# Mutations in a Three-Helix Minibinder Against a CPCC Domain Protein

The binder covers a largely helical face of its target, the cysteine-rich CPCC domain-containing protein from Campylobacterales. The middle of that face is greasy, built from leucines, valines and a few aromatic residues, and charged side chains, many of them acidic, are scattered around it. The binder is an 84-residue bundle of three helices. The structures were predicted, and so was every ranking of binding, which was read from those modelled interfaces and not from an experiment. Whether any of these proteins really binds is unknown.

Target sequence: MSLALCFNCGNVKFGALCECDKCGIASTGDMDLDILFSDWHFSEDVLSKFGNVIVQIQQNTNDKNLAFWTFLKFISNEYPKILSIDVDERLVNEVEQILAELQIERFEIA

Starting binder sequence: NRLKRRMKILRIIIMMVLMILTYFKKNGMKMTKDHLKIIRKRMYEIVYRFAKEESDEEVTEDELKYYYKLIDSFLERGYKYVNN

Here is the predicted structure of the unmutated complex.
């Protein structure tokens, strides 16, 4: 039995591939995401903190996709060893090469 | 060392997708299926290279399948996000 983050309500649910025991929502077609944010990779305490962040974001938006990517951006800023804030120059160059292959103008750094 | 590698590769995958999606959203762009195909192919190549460099231990077929599955999952969600 594994523990995983429910991206619908922020609960730390039983079973990454199972219905959330709090909100009843099963995998929304993103089962790999549930596995990613599970006790395979994070402690229960960390998962609980992630859940609290999701709840806070959802108080400010009803757009689930916006909430998800906002969550990832927040975690990347606050938990650098998990999502590496020390993005080395080589990784940035790799992404810029991808964007160039798409025949898209170089992005502006905000 | 395999756990350390998996955590680093996970970070790389998330950061690459986040940077790409930020570019699309910042510029008001829609992502096409052709864009997605190119991004996926390049991410597979980049992740394999970074995984090989992280440790002297061989990158197993199962480990690569795990990374590719993560890439596919994040890109599908990203595609939905930038396109509505």
């Amino acid at each position: 039995m594994s523990l995983a983050l429910c991206f619908n309500c922020g609960n730390v649910k039983f079973g990454a591939l199972c219905e959330c025991d709090k909100c009843g929502i099963a995998s929304t077609g993103d089962m790999d995401l549930d596995i990613l944010f599970s006790d395979w990779h994070f402690s229960e305490d960390v998962l609980s903190k992630f859940g609290n962040v999701i709840v806070q974001i959802q108080q400010n938006t009803n757009d689930k996709n916006l909430a998800f990517w906002t969550f990832l951006k927040f975690i990347s800023n606050e938990y650098p060893k998990i999502l590496s804030i020390d993005v080395d120059e080589r990784l940035v160059n790799e992404v810029e090469q991808i964007l160039a292959e798409l025949q898209i103008e170089r992005f502006e750094i905000a | 060392n395999r756990l350390k590698r998996r955590m680093k590769i996970l970070r790389i995958i998330i950061m690459m997708v986040l940077m790409i999606l930020t570019y699309f959203k910042k510029n008001g762009m829609k992502m096409t299926k052709d864009h997605l195909k190119i991004i996926r192919k390049r991410m597979y190549e980049i992740v394999y290279r970074f995984a090989k460099e992280e440790s002297d231990e061989e990158v197993t077929e199962d480990e690569l399948k795990y990374y590719y599955k993560l890439i596919d999952s994040f890109l599908e969600r990203g595609y939905k996000y930038v396109n509505n």

In the starting model, helix 1 of the binder ran through the greasy centre. Its L10 met target L36, its M15, M16 and M19 lay along target L83, L91 and V95, and its V17, L18 and L21 gathered around target W69. Helix 2 mixed greasy contacts to target I98 and L102 with salt bridges from R42, R49 and E53. Helix 3 placed F74, R77 and Y81 against target F68 and W69. Each candidate below was compared with the parent sequence, meaning the best design up to that point.

1. The first candidate combined T22N, M29L and L70N. For this variant, predicted affinity for the target relative to the parent sequence stayed level, so the parent was kept. T22 on helix 1 and M29 in the following loop had no steady partner before, and their replacements made only faint contact with target K73 and R106. On helix 3, L70 had grazed target D32, whereas N70 hydrogen-bonded to it. A polar side chain probably suits an acid better than leucine does, but at this exposed edge the exchange brought no predicted gain.

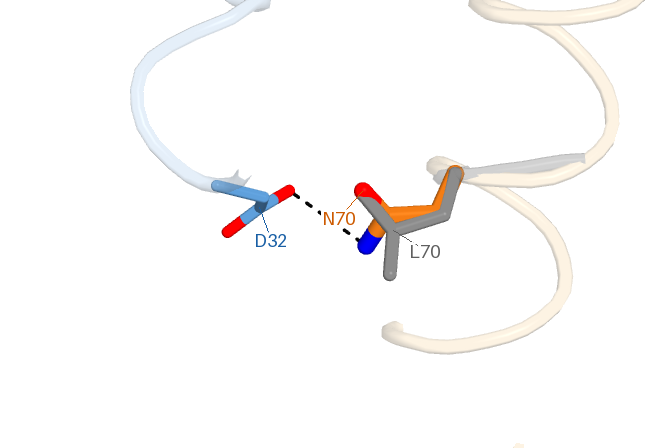
Close-up of L70N near target D32, with the old side chain gray, the new one orange, the target's residues blue, and the old binder laid onto the new pose. Here and below, any dashes link polar atoms that lie close in one sampled model; the text counts only contacts that most of the models share.

2. Logged: L10F with M19E, both on helix 1. Predicted affinity for the target: worsened, and the parent sequence stood. L10 had rested on target L36, and M19 on target L91 and V95. The model could not place the new binder reliably, so there were no new contacts to compare. A likely contributor is the glutamate, which would put a negative charge against two greasy residues, but the pair was never separated and F10 may share the blame.

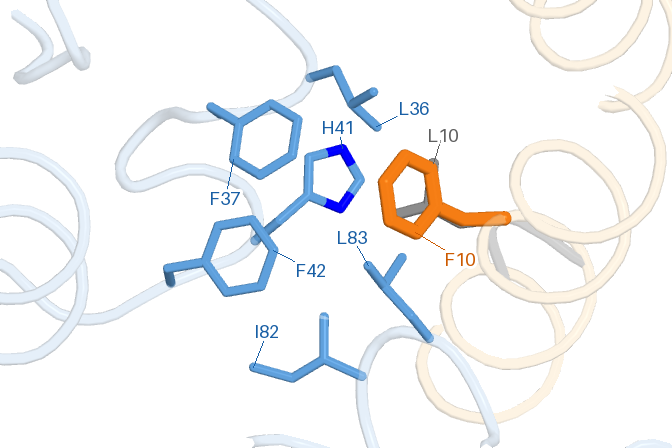
Close-up of L10F, with the variant laid onto the earlier design's pose, near target L36, I82 and L83.

3. The next candidate carried F74W and Y81W on helix 3. Basically, the pair pushed predicted binding downward, and the parent sequence was retained. F74 had sat against target L33, F68 and W69, and Y81 against target N65, L66 and W69. With both tryptophans in place, no trustworthy docking emerged. Both mutations kept an aromatic ring but enlarged it, so one inference is that this side of the interface had little room for extra bulk. Which tryptophan mattered more cannot be told.

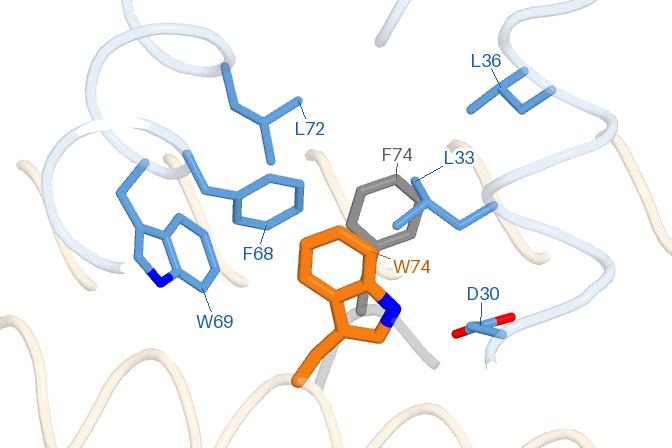
Close-up of F74W with target L33, F68 and W69 among the residues drawn.

4. This candidate joined L21E on helix 1 to S73L and F74S on helix 3. For the triple variant, predicted affinity for the target relative to the parent sequence fell, and the parent carried on. L21 had touched target W69, F74 had covered target L33, F68 and W69, and S73 had no steady contact. The variant's pose was too uncertain to interpret. Two greasy side chains facing the same target tryptophan had become polar or charged at once, which probably weakened that patch, though the share of each mutation is unknown.

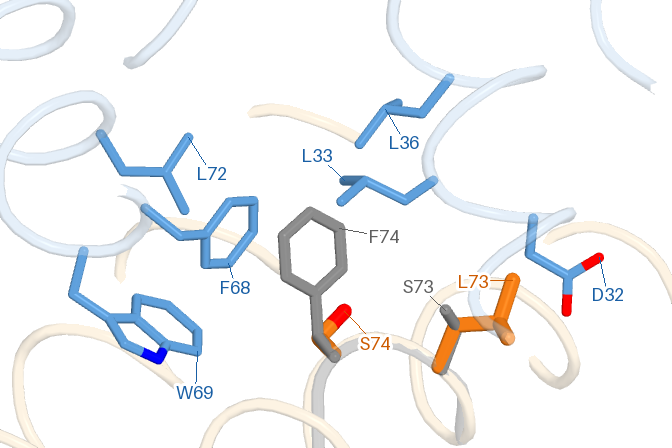
Close-up of F74S and S73L, with the variant laid onto the earlier design's pose, near target L33, F68 and W69.

5. Logged: L21V and Y23E on helix 1, with D62E on helix 3. Predicted affinity for the target: maintained, with no change of parent. V21 still touched target W69, and E23 still lay against target L99, as the tyrosine had. Position 62 had no steady target contact with either acid. R42, on helix 2, gained a hydrogen bond to target Q97. Valine is smaller than leucine but just as greasy, which plausibly explains why the W69 contact survived.

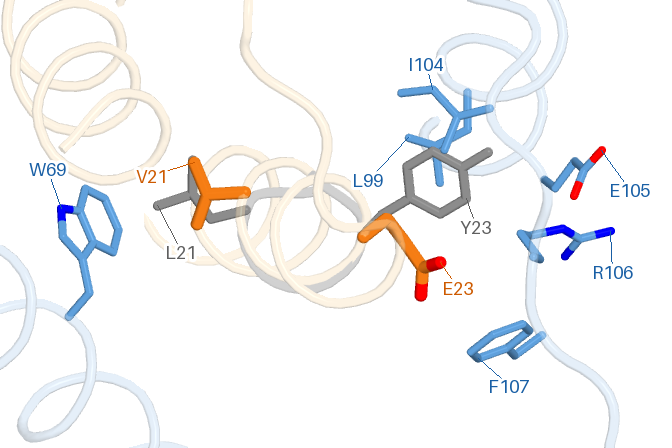
Close-up of Y23E and L21V with target W69 and L99 among the residues drawn.

6. Here R11D and M19Y were made together on helix 1. Basically, they pushed predicted binding nowhere, and the parent sequence remained. R11 had hydrogen-bonded to the backbone of target I82 and lain against L83; D11 instead touched target S84. M19 had covered target L91 and V95; Y19 reached target V92, V95, E96 and L99 and hydrogen-bonded to E96. Tyrosine offers both a greasy ring and a polar hydroxyl, which fits this mixed set of neighbours. Elsewhere, the salt bridge from R77 to target D30 disappeared while Y66 gained hydrogen bonds to the backbone of target M31 and D32, so gains and losses may have offset each other.

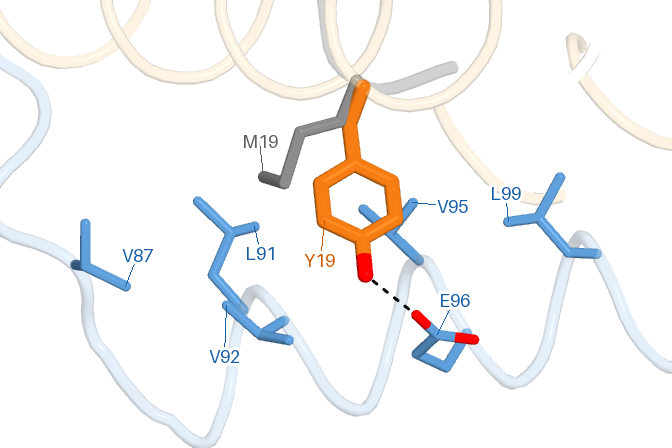
Close-up of M19Y with target V92, V95, E96 and L99 among the residues drawn.

7. This candidate held L21K and Y23P on helix 1 and R77N on helix 3. For the variant, predicted affinity for the target relative to the parent sequence fell, and the mutations were dropped. L21 had met target W69, Y23 had met target L99, and R77 had bridged to target D30 while lying against F68 and W69. Afterward the binder had no dependable position on the target. Proline is a poor fit within a helix, so P23 is a reasonable suspect, but the other two mutations also altered contact residues and cannot be cleared.

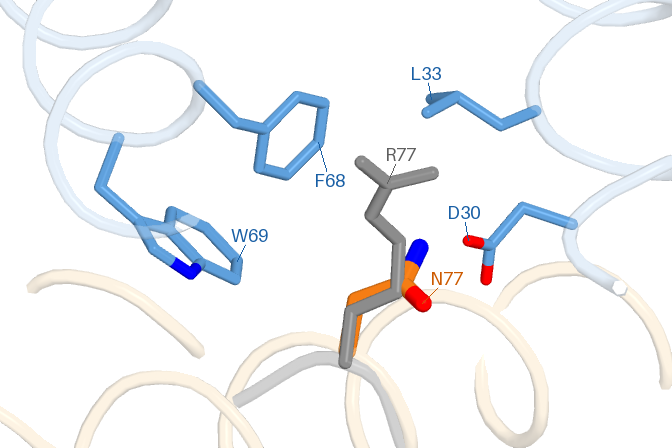
Close-up of R77N, with the variant laid onto the earlier design's pose, near target D30, F68 and W69.

8. Logged: L10Q and F24W, both on helix 1. Predicted affinity for the target: worsened, leaving the parent sequence in place. L10 had rested on target L36, and F24 on target L102. The prediction did not settle on a pose for the pair. Glutamine is polar where leucine had met another leucine, which may have cost greasy contact, but the larger ring at position 24 was changed at the same time.

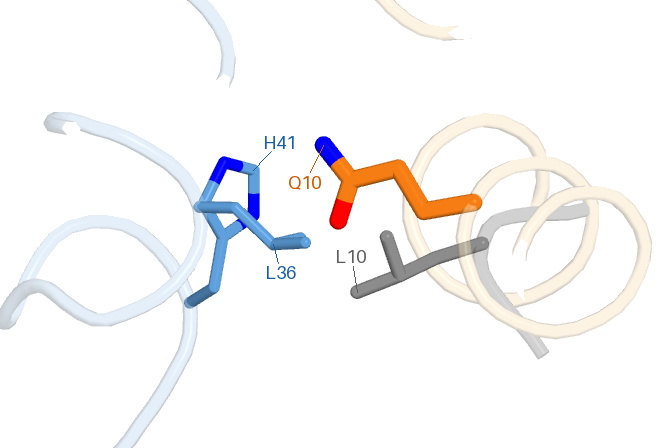
Close-up of L10Q with target L36 and H41 drawn.

9. The next pair was L10W on helix 1 and R42E on helix 2. Basically, it pushed predicted binding downward, and the parent sequence survived. L10 had lain on target L36, while R42 had touched target I98 and formed a salt bridge with E101. The new complex could not be modelled with confidence. E42 would set a negative charge near the acid that R42 had paired with, a probable source of repulsion. Bulky W10 could also have contributed.

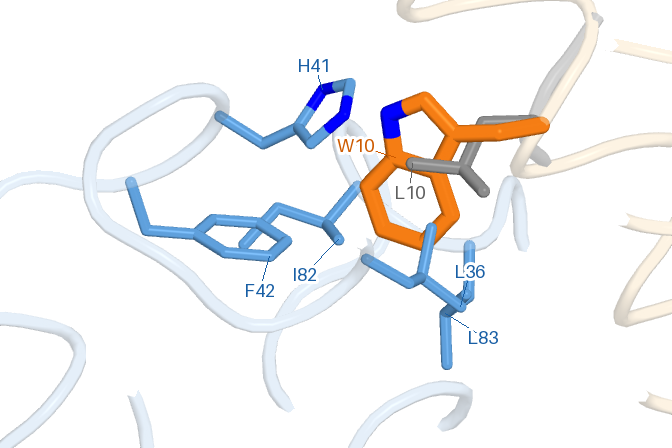
Close-up of L10W, with the variant laid onto the earlier design's pose, near target L36, I82 and L83.

10. M15L and Y23V, again on helix 1, made up this candidate. For the double variant, predicted affinity for the target relative to the parent sequence stayed level, so nothing was carried forward. M15 had covered target L83 and V87; L15 covered V87 and L91. V23 kept the tyrosine's contact with target L99. M19 and N27 picked up contacts with target I109 and F107. Both replacements were greasy, which probably let them serve on a greasy surface without altering the prediction much.

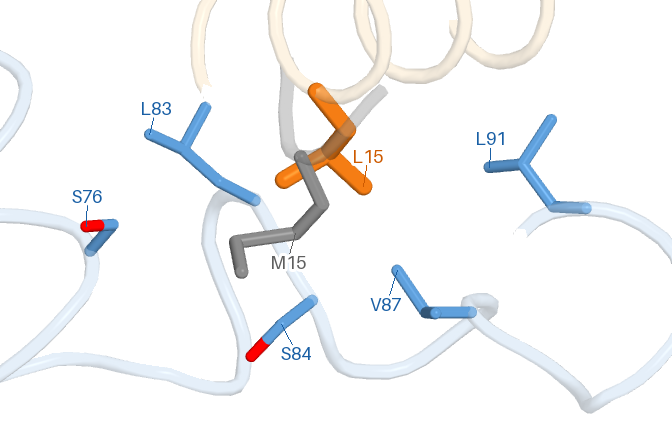
Close-up of M15L with target L83, V87 and L91 among the residues drawn.

11. Logged: T22D on helix 1 and D34K on helix 2. Predicted affinity for the target: improved, and both mutations entered the parent sequence. T22 and D34 had lacked steady target contacts. D22 came only loosely near target K73, whereas K34 lay against target E105 and formed a salt bridge with it. Replacing an acid with a base beside a target acid is favorable on charge, which may account for part of the gain, though the two mutations were not tested apart.

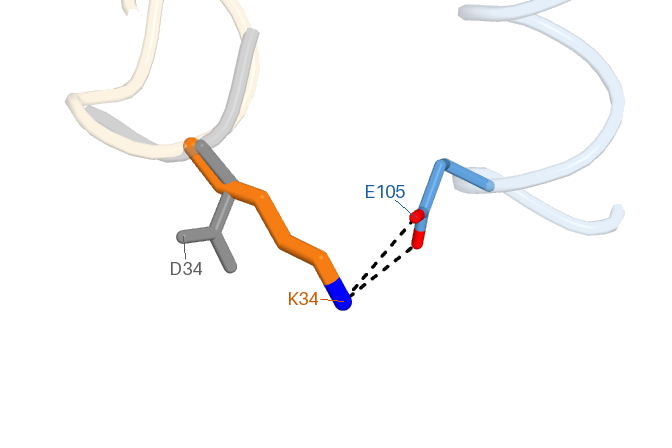
Close-up of D34K near target E105, with the old binder laid onto the new pose.

12. Against that new parent came L10I and L21E on helix 1, with R77M on helix 3. Basically, the trio pushed predicted binding nowhere, and the parent sequence stayed. L10 now lay on target D32 and L33, and I10 kept only D32. E21 held its contact with target W69, hydrogen-bonded to it and added a salt bridge with K73. R77 had made loose contact with target L33, N65, F68 and W69; M77 settled on N65 and W69. The new charge pairing at position 21 may have been balanced by contacts lost elsewhere, including M15 with target S76 and L18 with target L72.

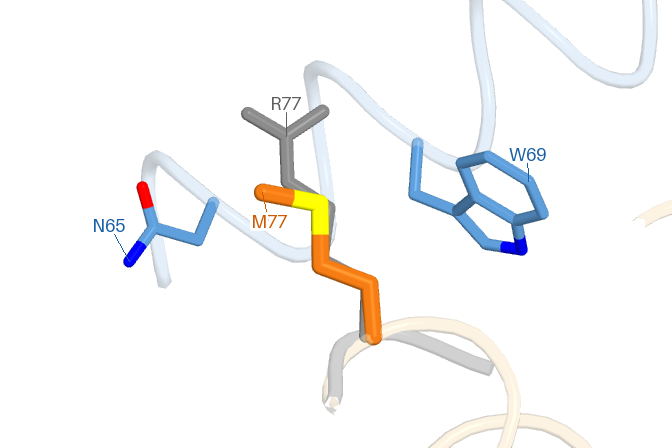
Close-up of R77M near target N65 and W69, with the old binder laid onto the new pose.

13. This candidate changed two helix 2 positions, H35D and R49Q. For the pair, predicted affinity for the target relative to the parent sequence stayed level, and neither was adopted. D35 kept the histidine's contact with target L102 and gained a salt bridge with R106. R49 lost its salt bridge with target E94, and Q49 only brushed R90. One charge pair was gained and another lost, which is consistent with the flat result.

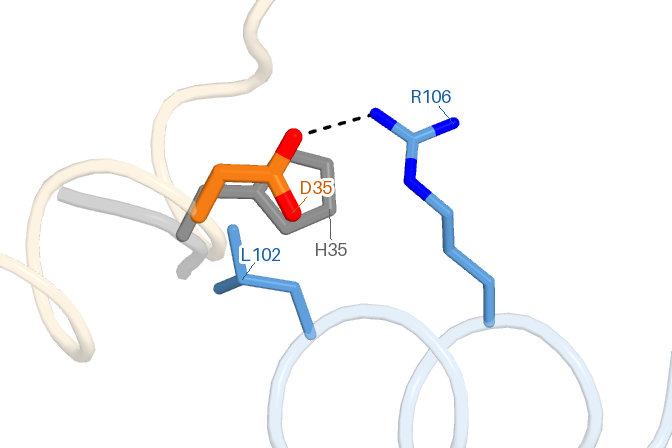
Close-up of H35D near target L102 and R106.

14. Logged: F24L on helix 1 and F74I on helix 3. Predicted affinity for the target: maintained, and the parent sequence was unchanged. F24 had touched target L102, but L24 made no steady contact. F74 had covered target F68 and W69, while I74 kept only W69. I20 gained a contact with target I98. Isoleucine remains greasy, which may be why position 74 tolerated losing its ring.

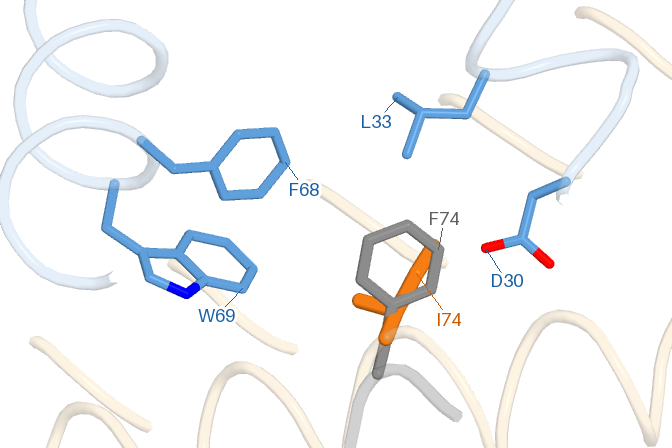
Close-up of F74I with target F68 and W69 among the residues drawn.

15. V17A on helix 1 was paired with R77K on helix 3. Basically, the two pushed predicted binding sharply upward, and both joined the parent sequence. A17 still touched target W69 despite its smaller side chain. R77 had only loose contacts, whereas K77 lay firmly on target F68 and W69, and its backbone hydrogen-bonded to W69. R11 exchanged a hydrogen bond to the backbone of target I82 for a salt bridge with D86, and M7 and I20 gained contacts with target I35 and I98. The closer fit around W69 may have helped, but these contacts do not fully explain so large a gain or divide it between the mutations.

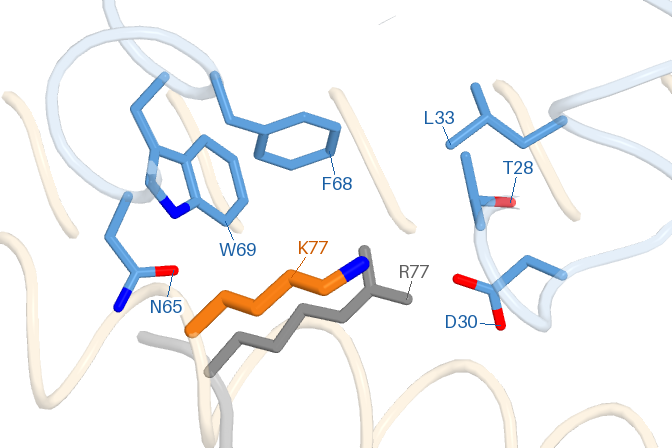
Close-up of R77K with target N65, F68 and W69 among the residues drawn.

16. The following candidate brought L3H and L21I to helix 1. For the variant, predicted affinity for the target relative to the parent sequence fell steeply, and the parent was kept. H3 brushed target I35, where L3 had no steady contact, and I21 still lay on target W69. The losses were elsewhere: the R11 salt bridge with target D86, the M15 contact with S76 and the R42 hydrogen bond to Q97. Fewer polar links may be part of the reason, yet the contacts at the mutated positions do not account for so large a drop.

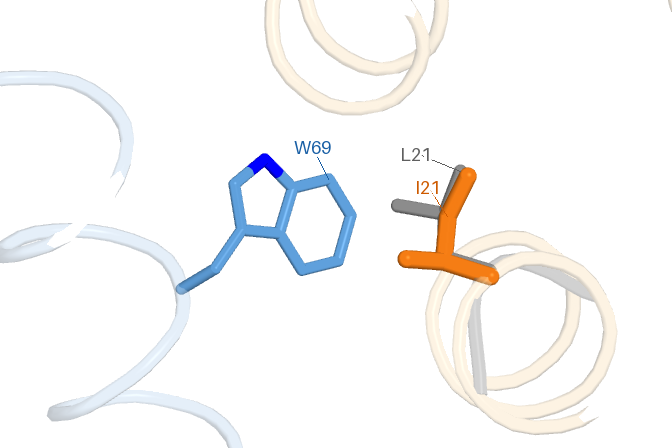
Close-up of L21I near target W69.

17. Logged: R6L on helix 1, F50R on helix 2 and S73R on helix 3. Predicted affinity for the target: improved, and all three mutations were accepted. R6 had a salt bridge with target D32, which L6 barely reached. F50 had lain on target R90 and L91; R50 kept both contacts and bridged to D88 and E94, despite sitting near the like-charged R90. S73 had been idle, while R73 bridged to target D30 and touched M31. K34 lost its salt bridge with target E105. The new arginine–acid pairs probably outweighed the lost ones, although the three mutations were never separated.

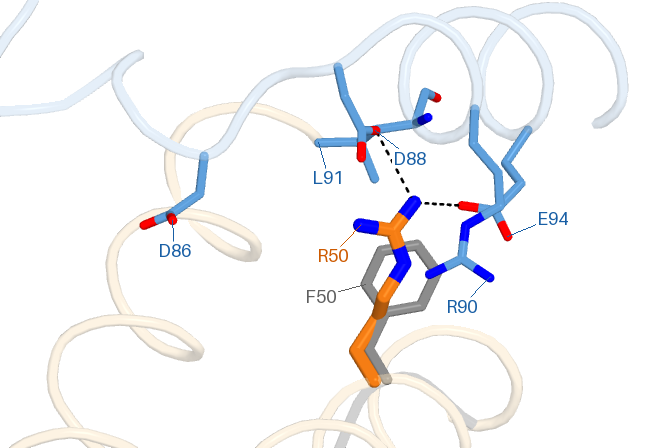
Close-up of F50R with target D88, R90, L91 and E94 among the residues drawn.

That last parent sequence was the overall best, predicted to bind far better than the starting design. It differed by R6L, V17A, T22D, D34K, F50R, S73R and K77 in place of R77, and its modelled interface was confident.

Final binder sequence: NRLKRLMKILRIIIMMALMILDYFKKNGMKMTKKHLKIIRKRMYEIVYRRAKEESDEEVTEDELKYYYKLIDRFLEKGYKYVNN

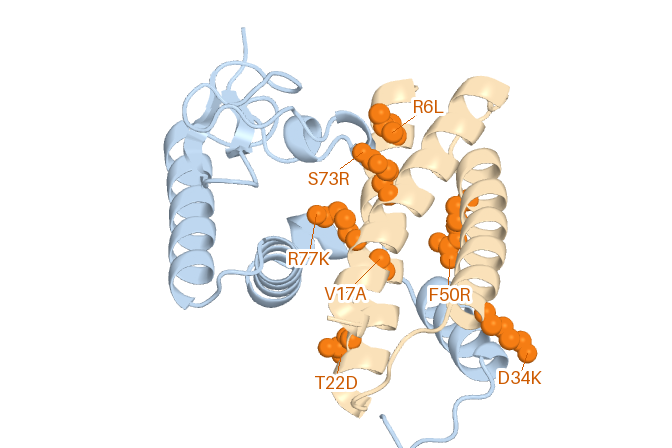
The whole final complex, with the target pale blue, the binder pale orange, and the side chains that differ from the start shown as orange spheres.

Taken together, the predictions favored a greasy core with charges matched around it. Helix 1 carried much of that core. Position 10 called for a medium-sized aliphatic side chain: leucine served throughout and isoleucine held level, while phenylalanine, tryptophan and glutamine each appeared in a weaker candidate, always with a partner mutation. Positions 15, 16 and 19 lay along target L83, V87, L91 and V95. Leucine was tolerated at 15 and tyrosine at 19, but glutamate at 19 came with a loss.

Around target W69, position 17 accepted alanine, and position 74 was best kept greasy without growing to tryptophan. Position 77 favored lysine, although its benefit was not separated from that of V17A. Position 21 is harder to read: leucine stayed in the best design, valine held level, glutamate gave mixed results, and isoleucine appeared in a much weaker candidate alongside L3H. Position 23 tolerated tyrosine, valine or glutamate, but proline is best avoided there.

At the rim, the predictions favored basic side chains facing the target's acids: R42 toward E101, R50 toward D88 and E94, R73 toward D30, and R11 toward D86. These pairings were not all indispensable, since R11D and R49Q each sat in candidates that held level, and the K34 bridge to E105 was lost in the best design. The things to avoid are acids facing target acids or the greasy centre, oversized rings at positions 10 and 74, and helix-breaking residues in helix 1. Because the mutations always came in groups, each of these lessons is a predicted tendency, best checked one mutation at a time.